A nanobody against bacterial ATP synthase subunit delta

A glycine sits in a helix of bacterial ATP synthase subunit delta, our target. Having no side chain, it leaves the helix surface open, and three aromatic residues of the starting nanobody gather over it.

Target sequence: MTNRTAAARYARALFDVSVHDRDLRQVEADLAGFADLIDGHATLRRVLLNPAIPTERKRAVVDALVGRLGDVIPPVAKLLRLLAERDRLGLLSQVLRAYRARLLDHLGIVEAQVTTAQPLTPERAAAIEHSLAQVSGRTVTMVTDIDPEILGGVVARLGTTVYDGSVAGHLERMRHTLLER

Starting nanobody: QVQLVETGGGLVQPGGSLRLSCTASGFEGMMHYINWVRQAPGKGLEWLSLIFPKWGFGSYADSVKGRFTISRDNAKNTLYLQMNSLQPDDTAVYFCARGNSIWPYYNDWFMTHWGQGTQVTVSS

The two are predicted to dock like this:
């Protein structure tokens, strides 16, 4: 089983046990915070990811961290202990990414990859985001990048669809044409 | 509706310090990540810091690590950025912005709500 496949299964299990009776955004926040805590402490990272360290010791460290932080949402605390027991704490960032993908799908949110020729102000970024939301009919989140060499000033990728140039004007004109038929 | 208001900007000499405040209102439930972001003249947006809402520890961009400290007063619904050892290249408009809890990326996440920004100028 690949690491990606294993991470996807852990993320599905975490999502499935949480979806009906837990705050799914708090699950994401606690998982992300624990991952960042480990990544920010080299000694902790070395201990938790070293295969020579017995898994009982790794679980004891996880239990201590969960206890010291306090208020870790129970599905996340249980998952962290399970990952320690299975010597799979190295998958934690992949589990987080897979959980986020499931959460986005559950919320009906799509990610747009937006490349611009010049830096975006917050106002212009909001305008692009709004235009993409109108055309797609979905809630949109943007990941932005700057490439001064692009023609037309903006390229947006939303799933398999690519929009370039005058995204707002082009998209609104096409949408209007289709809806009037 | 969520509203974010930054205060505390101003003119400061090189080597000086400022403390920025971001007051948040209009939450509808679970806290989202609140970030500090800046934009220098003619430059793109630069993510600086976030604080994890439950545990209160901060994460920082390498450019400000060790000089800037994020903190929070939950009773006042206020986020702070203590900026020490300021240099002319720290001159920028500083924003606080609420990210979606789904995307705690340092460099590339969308922000759902932005403050108006506060100007910090570091000059002799």
């Amino acid at each position: 089983m690949t690491n990606r496949t294993a991470a996807a299964r852990y993320a599905r299990a975490l999502f499935d046990v949480s979806v009906h009776d837990r705050d799914l955004r708090q699950v994401e926040a606690d998982l992300a915070g624990f991952a960042d805590l480990i990544d920010g402490h080299a000694t902790l990272r070395r201990v938790l990811l070293n295969p020579a360290i017995p898994t009982e010791r790794k679980r004891a460290v996880v239990d201590a961290l969960v206890g010291r932080l306090g208020d870790v949402i129970p599905p996340v605390a249980k998952l962290l202990r399970l990952l320690a027991e299975r010597d799979r704490l190295g998958l934690l960032s992949q589990v987080l990414r897979a959980y986020r993908a499931r959460l986005l799908d559950h919320l009906g949110i799509v990610e747009a990859q937006v490349t611009t020729a010049q830096p975006l102000t917050p106002e212009r970024a909001a305008a692009i985001e709004h235009s993409l939301a109108q055309v797609s009919g979905r809630t949109v989140t943007m990941v932005t990048d700057i490439d001064p060499e692009i023609l037309g000033g903006v390229v947006a990728r939303l799933g398999t669809t690519v929009y370039d140039g005058s995204v707002a004007g082009h998209l609104e004109r096409m949408r209007h044409t289709l809806l009037e038929r | 509706q969520v509203q974010l208001v930054e205060t505390g900007g101003g003119l400061v000499q090189p080597g000086g310090s400022l403390r920025l405040s971001c007051t948040a209102s209009g939450f509808e439930g679970m806290m989202h990540y609140i970030n500090w972001v800046r934009q220098a003249p003619g430059k793109g947006l630069e993510w600086l810091s976030l604080i994890f809402p439950k545990w209160g520890f901060g994460s920082y961009a390498d450019s400000v690590k060790g000089r800037f400290t994020i903190s929070r007063d939950n009773a006042k619904n206020t986020l702070y950025l203590q900026m020490n050892s300021l240099q002319p290249d720290d001159t920028a408009v500083y924003f606080c912005a609420r990210g979606n809890s789904i995307w705690p990326y340092y460099n590339d996440w969308f922000m759902t709500h932005w403050g108006q920004g506060t100007q910090v100028t570091v000059s002799s």

The glycine is the target's G33, and the rings are F52, W55 and F57 of the binder's CDR2 loop. The binder's CDR3 reaches another target helix at L104 and a strand at T141 to V143, while its framework meets target P122. Numbering runs sequentially along each chain, without an antibody scheme.

All structures and outcomes here are computed predictions, with nothing measured. Each trial makes one or more swaps in the parent sequence, meaning the best design so far.

Trial 1 is W55Y. The binder's tryptophan lies against target D30, G33, L69 and V72 and hydrogen bonds to the backbone of G70. With tyrosine, the modelled interface deteriorates sharply. No reliable pose emerges, so there are no new contacts to read, but a single ring probably cannot fill the space that the larger indole occupies.

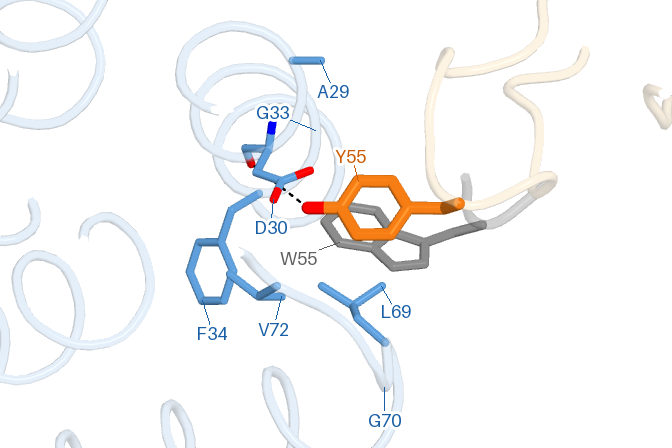
W55Y beside target D30, G33, L69 and V72, with the old side chain gray, the new one orange and target residues blue. Dashes in these pictures mark polar contacts in a single prediction; a bond that most other predictions lack is treated as absent in the text.

Trial 2 makes the swap P104D in CDR3, where the proline only grazes target E28. The modelled interface deteriorates badly, and the binder's placement becomes uncertain. Proline restricts the backbone and may hold the loop in shape, while aspartate may also be repelled by the target's glutamate.

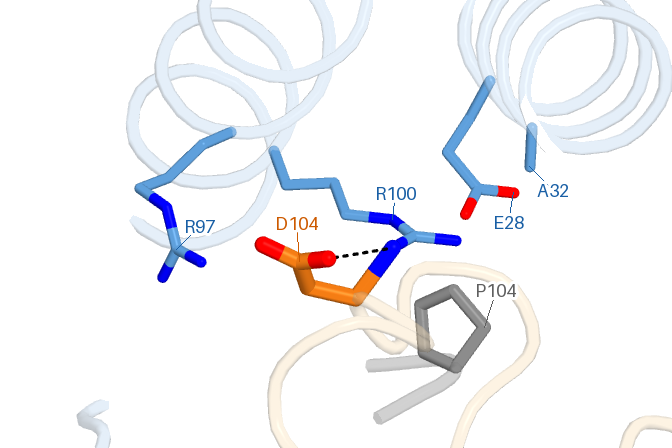
P104D near target E28, A32, R97 and R100.

Trial 3 combines S59F, D108S and F110R. Binder S59 brushes target D36, D108 rests on target V143, and F110 leans on target T141 while its backbone hydrogen bonds to that of M142. The result is a large deterioration of the modelled interface, with no dependable pose. Disturbed pairing with the target strand is plausible, though no single swap can be blamed.

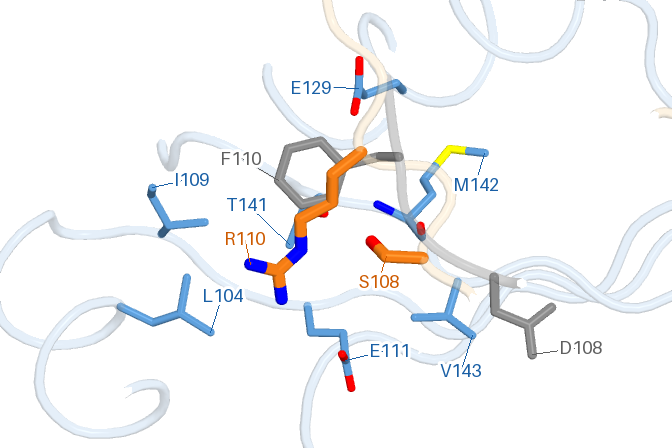
F110R and D108S laid onto the parent pose, by target T141, M142 and V143.

Trial 4 brings K54R, S59T and Y106F. Binder K54 touches target Q26 and D71, forms a salt bridge with D30 and hydrogen bonds to the D71 backbone. S59 skims target D36, and binder Y106 has no steady partner. Conservative as each swap is, the modelled interface deteriorates severely. The variant cannot be placed with confidence; arginine's broader tip might fit the lysine's niche poorly, but the other swaps could matter too.

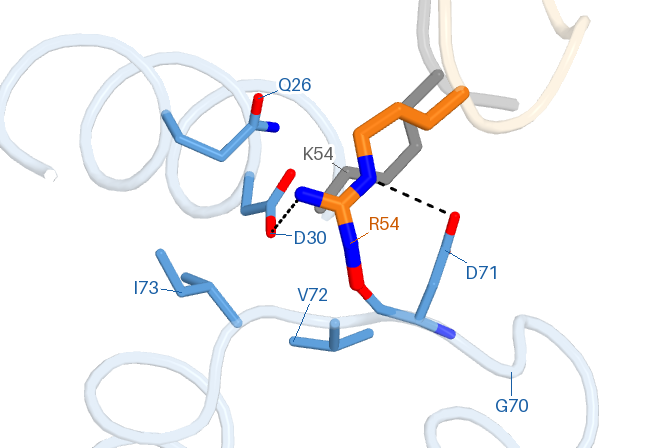
K54R among target Q26, D30 and D71.

Trial 5, W55N, returns to the tryptophan lodged between target G33 and V72. Here the modelled interface deteriorates greatly, leaving no trustworthy pose. Asparagine can donate a hydrogen bond as indole does, so the likelier loss is the broad nonpolar surface.

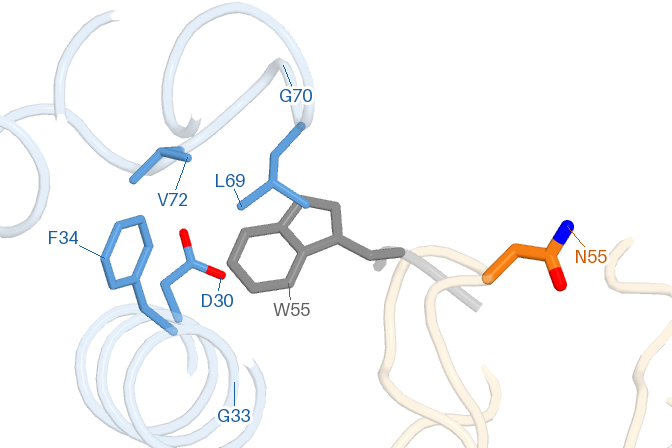
W55N laid onto the parent pose, by target G33, L69 and V72.

Trial 6 joins M30D, W55D and F110Y. Binder M30 has no lasting contact, W55 lies against target D30 and L69, and F110 meets target T141 and M142. A steep deterioration of the modelled interface follows, and the pose is unresolved. A carboxylate in the tryptophan's place is a natural suspect, although this trial does not isolate it.

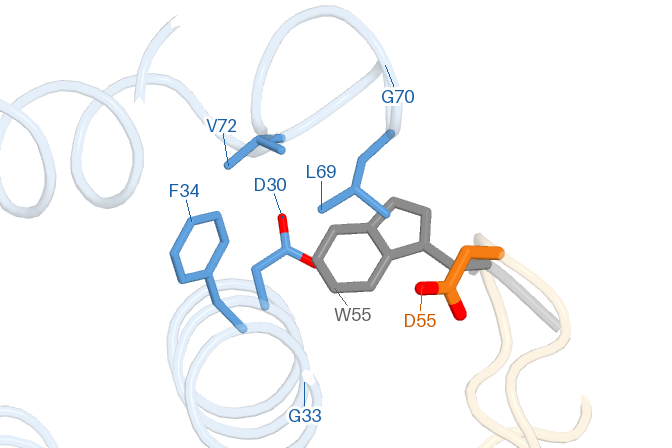
W55D laid onto the parent pose, by target D30, F34 and L69.

Trial 7 tests F52I, Y106F and F110M. Binder F52 covers target A32, G33 and D36, Y106 has no regular contact, and F110 sits on target T141. The modelled interface deteriorates heavily, with no clear placement. All the new residues are hydrophobic, which suggests that shape matters somewhere in this set; branched isoleucine, for example, cannot lie over a glycine as a flat ring does.

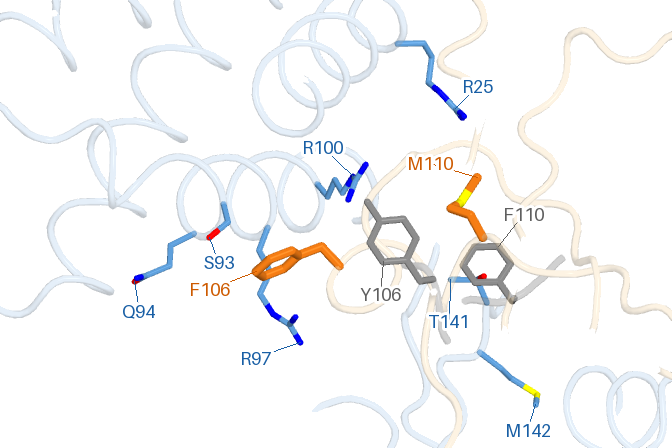
F110M and Y106F, with target R97, R100, T141 and M142.

Trial 8 makes three CDR3 swaps, S101R, D108T and F110Y. The serine lightly touches target R25, while the aspartate and phenylalanine lie along target T141 to V143. The modelled interface deteriorates, though less than in the preceding trials. No firm pose is available to explain this, but arginine beside the target's R25 could bring charge repulsion.

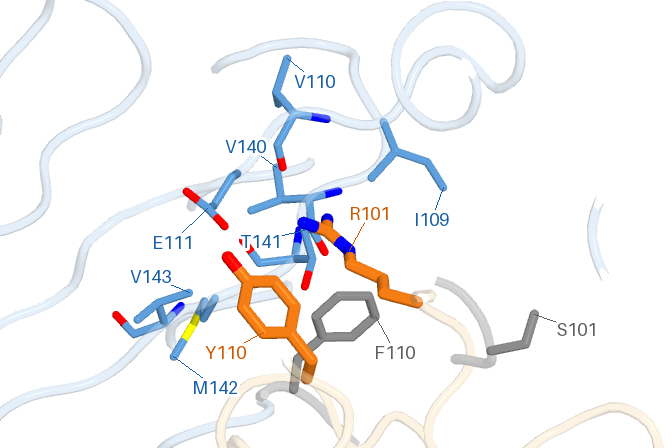
F110Y and S101R laid onto the parent pose, with target I109, T141 and M142.

Trial 9 changes only the ring over target A32, G33 and D36, through F52K. This brings a major deterioration of the modelled interface and no settled pose. Lysine could in principle pair with target D36, but that apparently does not make up for losing a flat hydrophobic face against the helix.

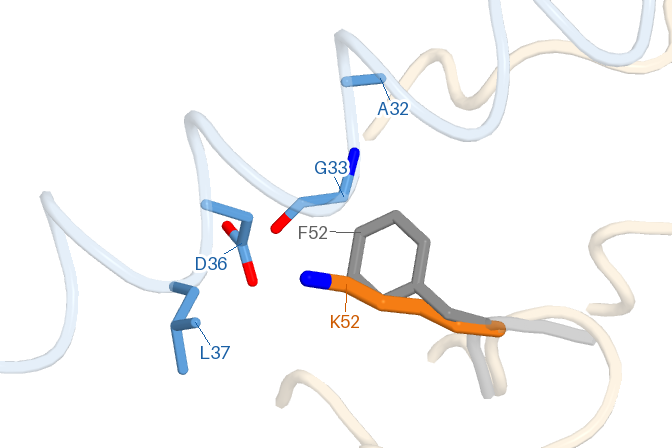
F52K laid onto the parent pose, over target A32, G33 and D36.

Trial 10 takes W55D alone, replacing the indole that touches target D30, G33, L69 and V72. The modelled interface deteriorates drastically, and the binder finds no convincing position. Lost bulk would explain tyrosine, asparagine and aspartate alike, and repulsion from target D30 may add to it here. This swap could by itself account for trial 6.

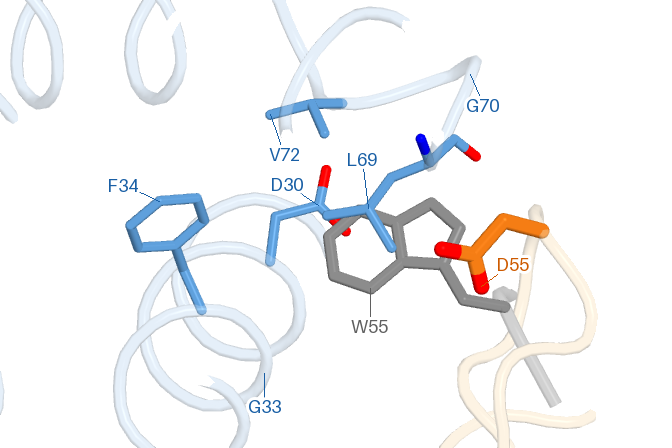
W55D with target D30, G33, G70 and V72.

Trial 11 pairs W55R with Y105D. The tryptophan sits beside target D30 and L69, and the tyrosine just reaches target R100. Again the modelled interface deteriorates, though less than with the single swaps at binder position 55. The pose is uncertain. Arginine's long, flat-tipped side chain might replace some of the indole's surface, but its effect cannot be separated from Y105D. The starting nanobody remains the parent sequence.

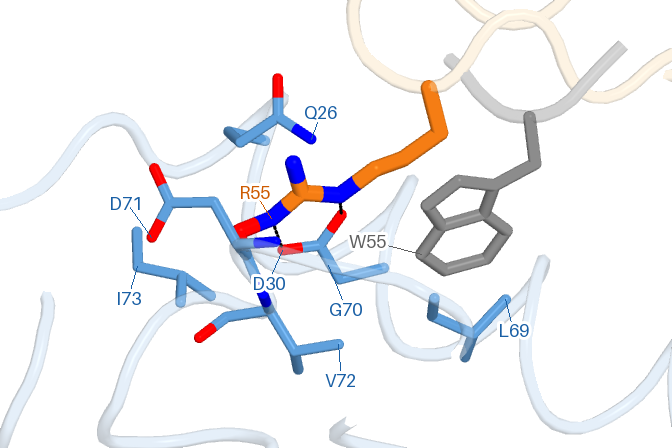
W55R near target D30, L69, D71 and V72.

Trial 12 is S101T, adding a methyl group to a serine in faint contact with target R25. The modelled interface improves, and this variant becomes the parent sequence. The threonine nestles against target E28, R100 and L104. Its neighbours adjust too: binder N100 gains a backbone hydrogen bond to target R25 and contact with I109, and binder I102 gains a backbone hydrogen bond to target E28, although binder W103 leaves target L104. The branched side chain probably fills a small gap and steadies the loop.

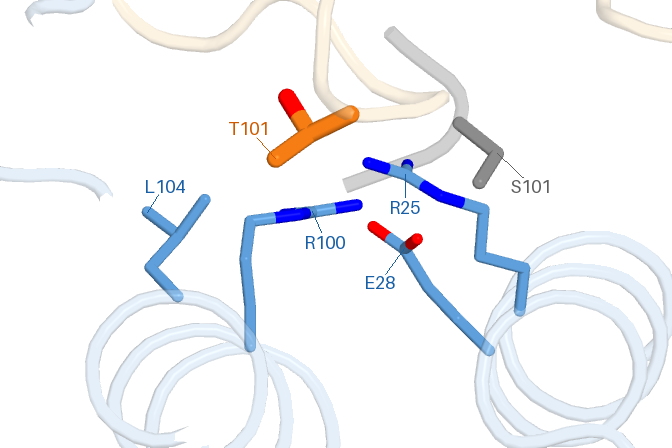
S101T among target R25, E28, R100 and L104.

Trial 13 alters those neighbours with N100W and I102T. The asparagine touches target R25 and I109, the isoleucine touches target E28 and A29, and each makes a backbone hydrogen bond. The modelled interface holds about level, and the parent sequence is kept. In a shifted pose, the new tryptophan lies on target R25 and the threonine hardly reaches target R100. Binder K65 gains a salt bridge to target D39 and binder W103 a hydrogen bond to target E28, while contacts with target Q26, A125 and V143 are lost. Gains and losses seem to cancel.

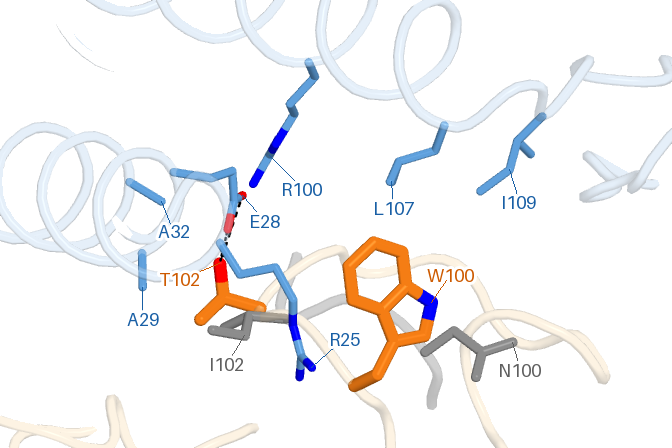
N100W and I102T near target R25, E28 and R100, with the parent laid onto the new pose.

Trial 14 combines K54L, W55D and W103P. The lysine pairs with target D30, the adjacent tryptophan reaches target L69 and V72, and binder W103 skims target D36 and R100. The modelled interface deteriorates by a wide margin, without a credible pose. W55D was already damaging alone, so little can be concluded about the other two.

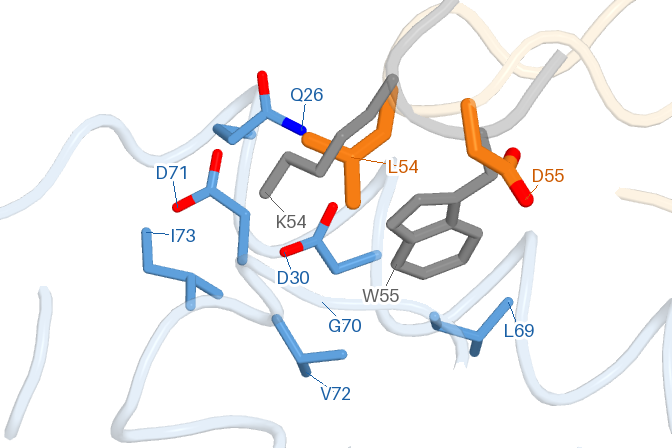
K54L and W55D laid onto the parent pose, by target Q26, D30 and D71.

Trial 15 introduces F52G, Y105R and D108Y, at residues resting on the target's G33 patch, L96 and V143 respectively. The deterioration of the modelled interface is large, and no pose can be trusted. Glycine removes the ring whose loss seemed costly in trial 9, though the CDR3 swaps may contribute.

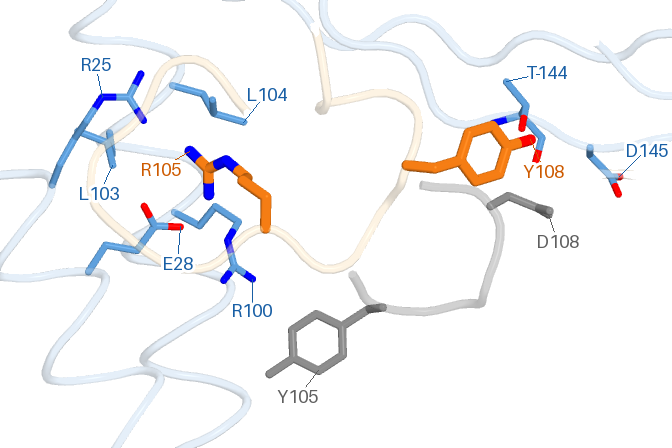
Y105R and D108Y laid onto the parent pose, with target E28, R100 and T144.

Trial 16 replaces adjacent tyrosines through Y105H and Y106R. The first lies against target L96, and the second has no stable contact. Together the swaps improve the modelled interface, and both enter the parent sequence. The histidine only brushes target D36, and the arginine target V143. Elsewhere, binder H32 settles on target A29, binder T101 hydrogen bonds to target E28, and binder D108 gains a backbone hydrogen bond to target T144. The new side chains' own contacts explain little, so the benefit may come from how the loop sits.

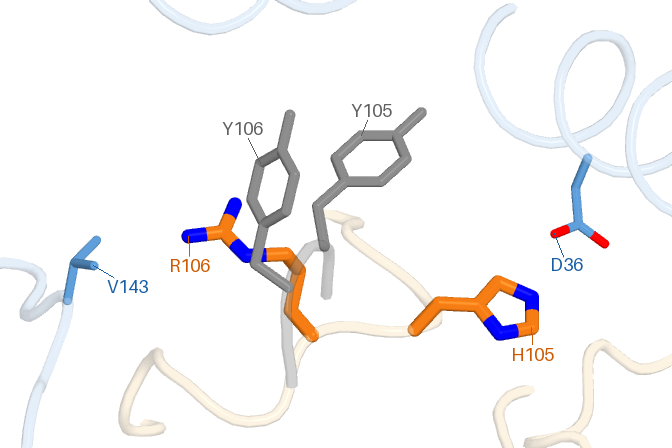
Y105H and Y106R near target D36 and V143, with the parent laid onto the new pose.

Trial 17 tests Y33M, S59A and N100Y. In the parent sequence, Y33 hydrogen bonds to target R25 and E28, S59 to target D36, and N100 has its backbone bond to target R25 and contact with I109. The modelled interface deteriorates sharply. The pose shifts, leaving methionine loosely near target E28 and A32 and alanine loosely near D36. The new tyrosine hydrogen bonds to target R25 and touches E28 and R100, but binder T101 and I102 lose their bonds to target E28. The extra packing probably cannot repay a dismantled polar network.

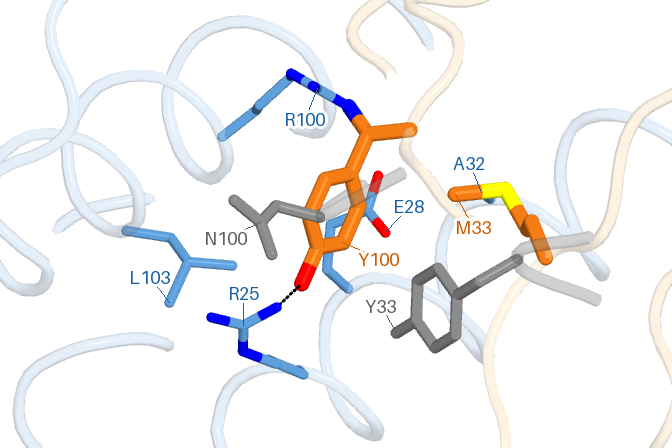
N100Y and Y33M near target R25, E28 and A32, with the parent laid onto the new pose.

Trial 18 brings H32Q, W109Y and F110T. The histidine touches target A29 and the tryptophan target V143. The phenylalanine now contacts target L120, A125, M142 and T144, keeping its backbone bond to M142. The modelled interface improves, and all three swaps are kept. Glutamine stays on target A29, tyrosine hydrogen bonds to target T141, and threonine preserves the backbone bond while touching target M142 and T144. Binder W55 gains contact with target V66, and binder K54 loses its salt bridge to target D30. Threonine's preference for extended backbones may suit strand pairing, but the credit belongs to the set.

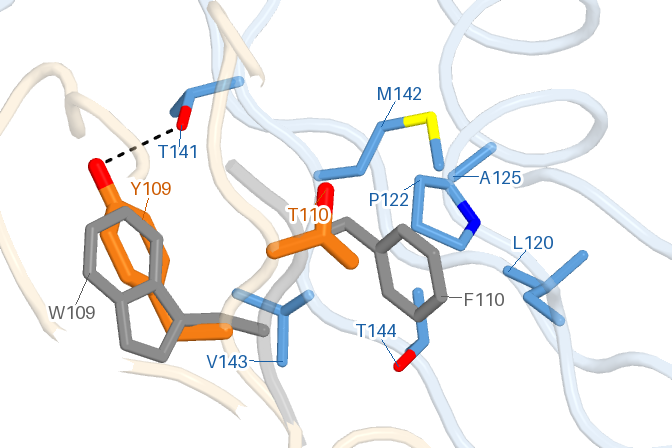
F110T and W109Y along target T141, M142, V143 and T144.

The best design overall carries H32Q, S101T, Y105H, Y106R, W109Y and F110T. Its modelled interface is greatly improved over the start and is predicted with confidence.

Final sequence: QVQLVETGGGLVQPGGSLRLSCTASGFEGMMQYINWVRQAPGKGLEWLSLIFPKWGFGSYADSVKGRFTISRDNAKNTLYLQMNSLQPDDTAVYFCARGNTIWPHRNDYTMTHWGQGTQVTVSS

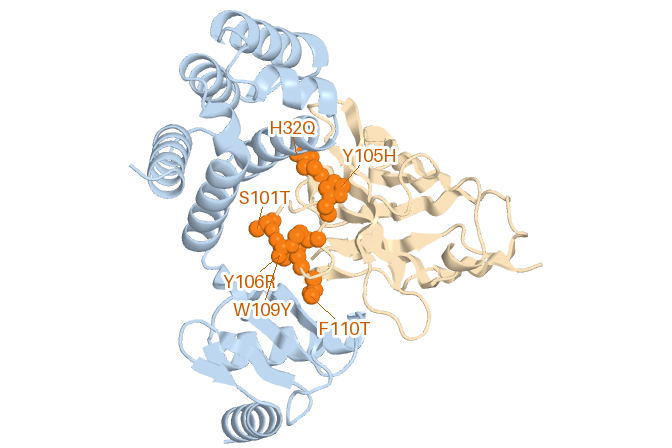
The whole final complex, with the target pale blue, the binder pale orange and side chains that differ from the start as orange spheres.

The predictions favor aromatic cover around the target's G33. Binder position 55 is best served by tryptophan, which in the final model reaches target F34, L65, V66, V72 and L80, and position 52 by phenylalanine. Binder F57 completes this cover and framework L45, F95 and W114 surround target P122, though none of these four was varied.

Around that patch, the favored design keeps polar partners: binder K54 for target D71, binder Y33 for target R25 and E28, and binder S59 and H105 for target D36. Evidence for these comes only from combined swaps. In CDR3, single swaps favor threonine over serine at 101 and proline over aspartate at 104. Binder positions 108 to 110 follow the target strand from T141 to T144, where backbone pairing persists without a ring at 110.

The predictions argue against smaller or charged residues at binder positions 52 and 55, against an acid at 104, and against trading the hydrogen bonds around target E28 and D36 for extra bulk.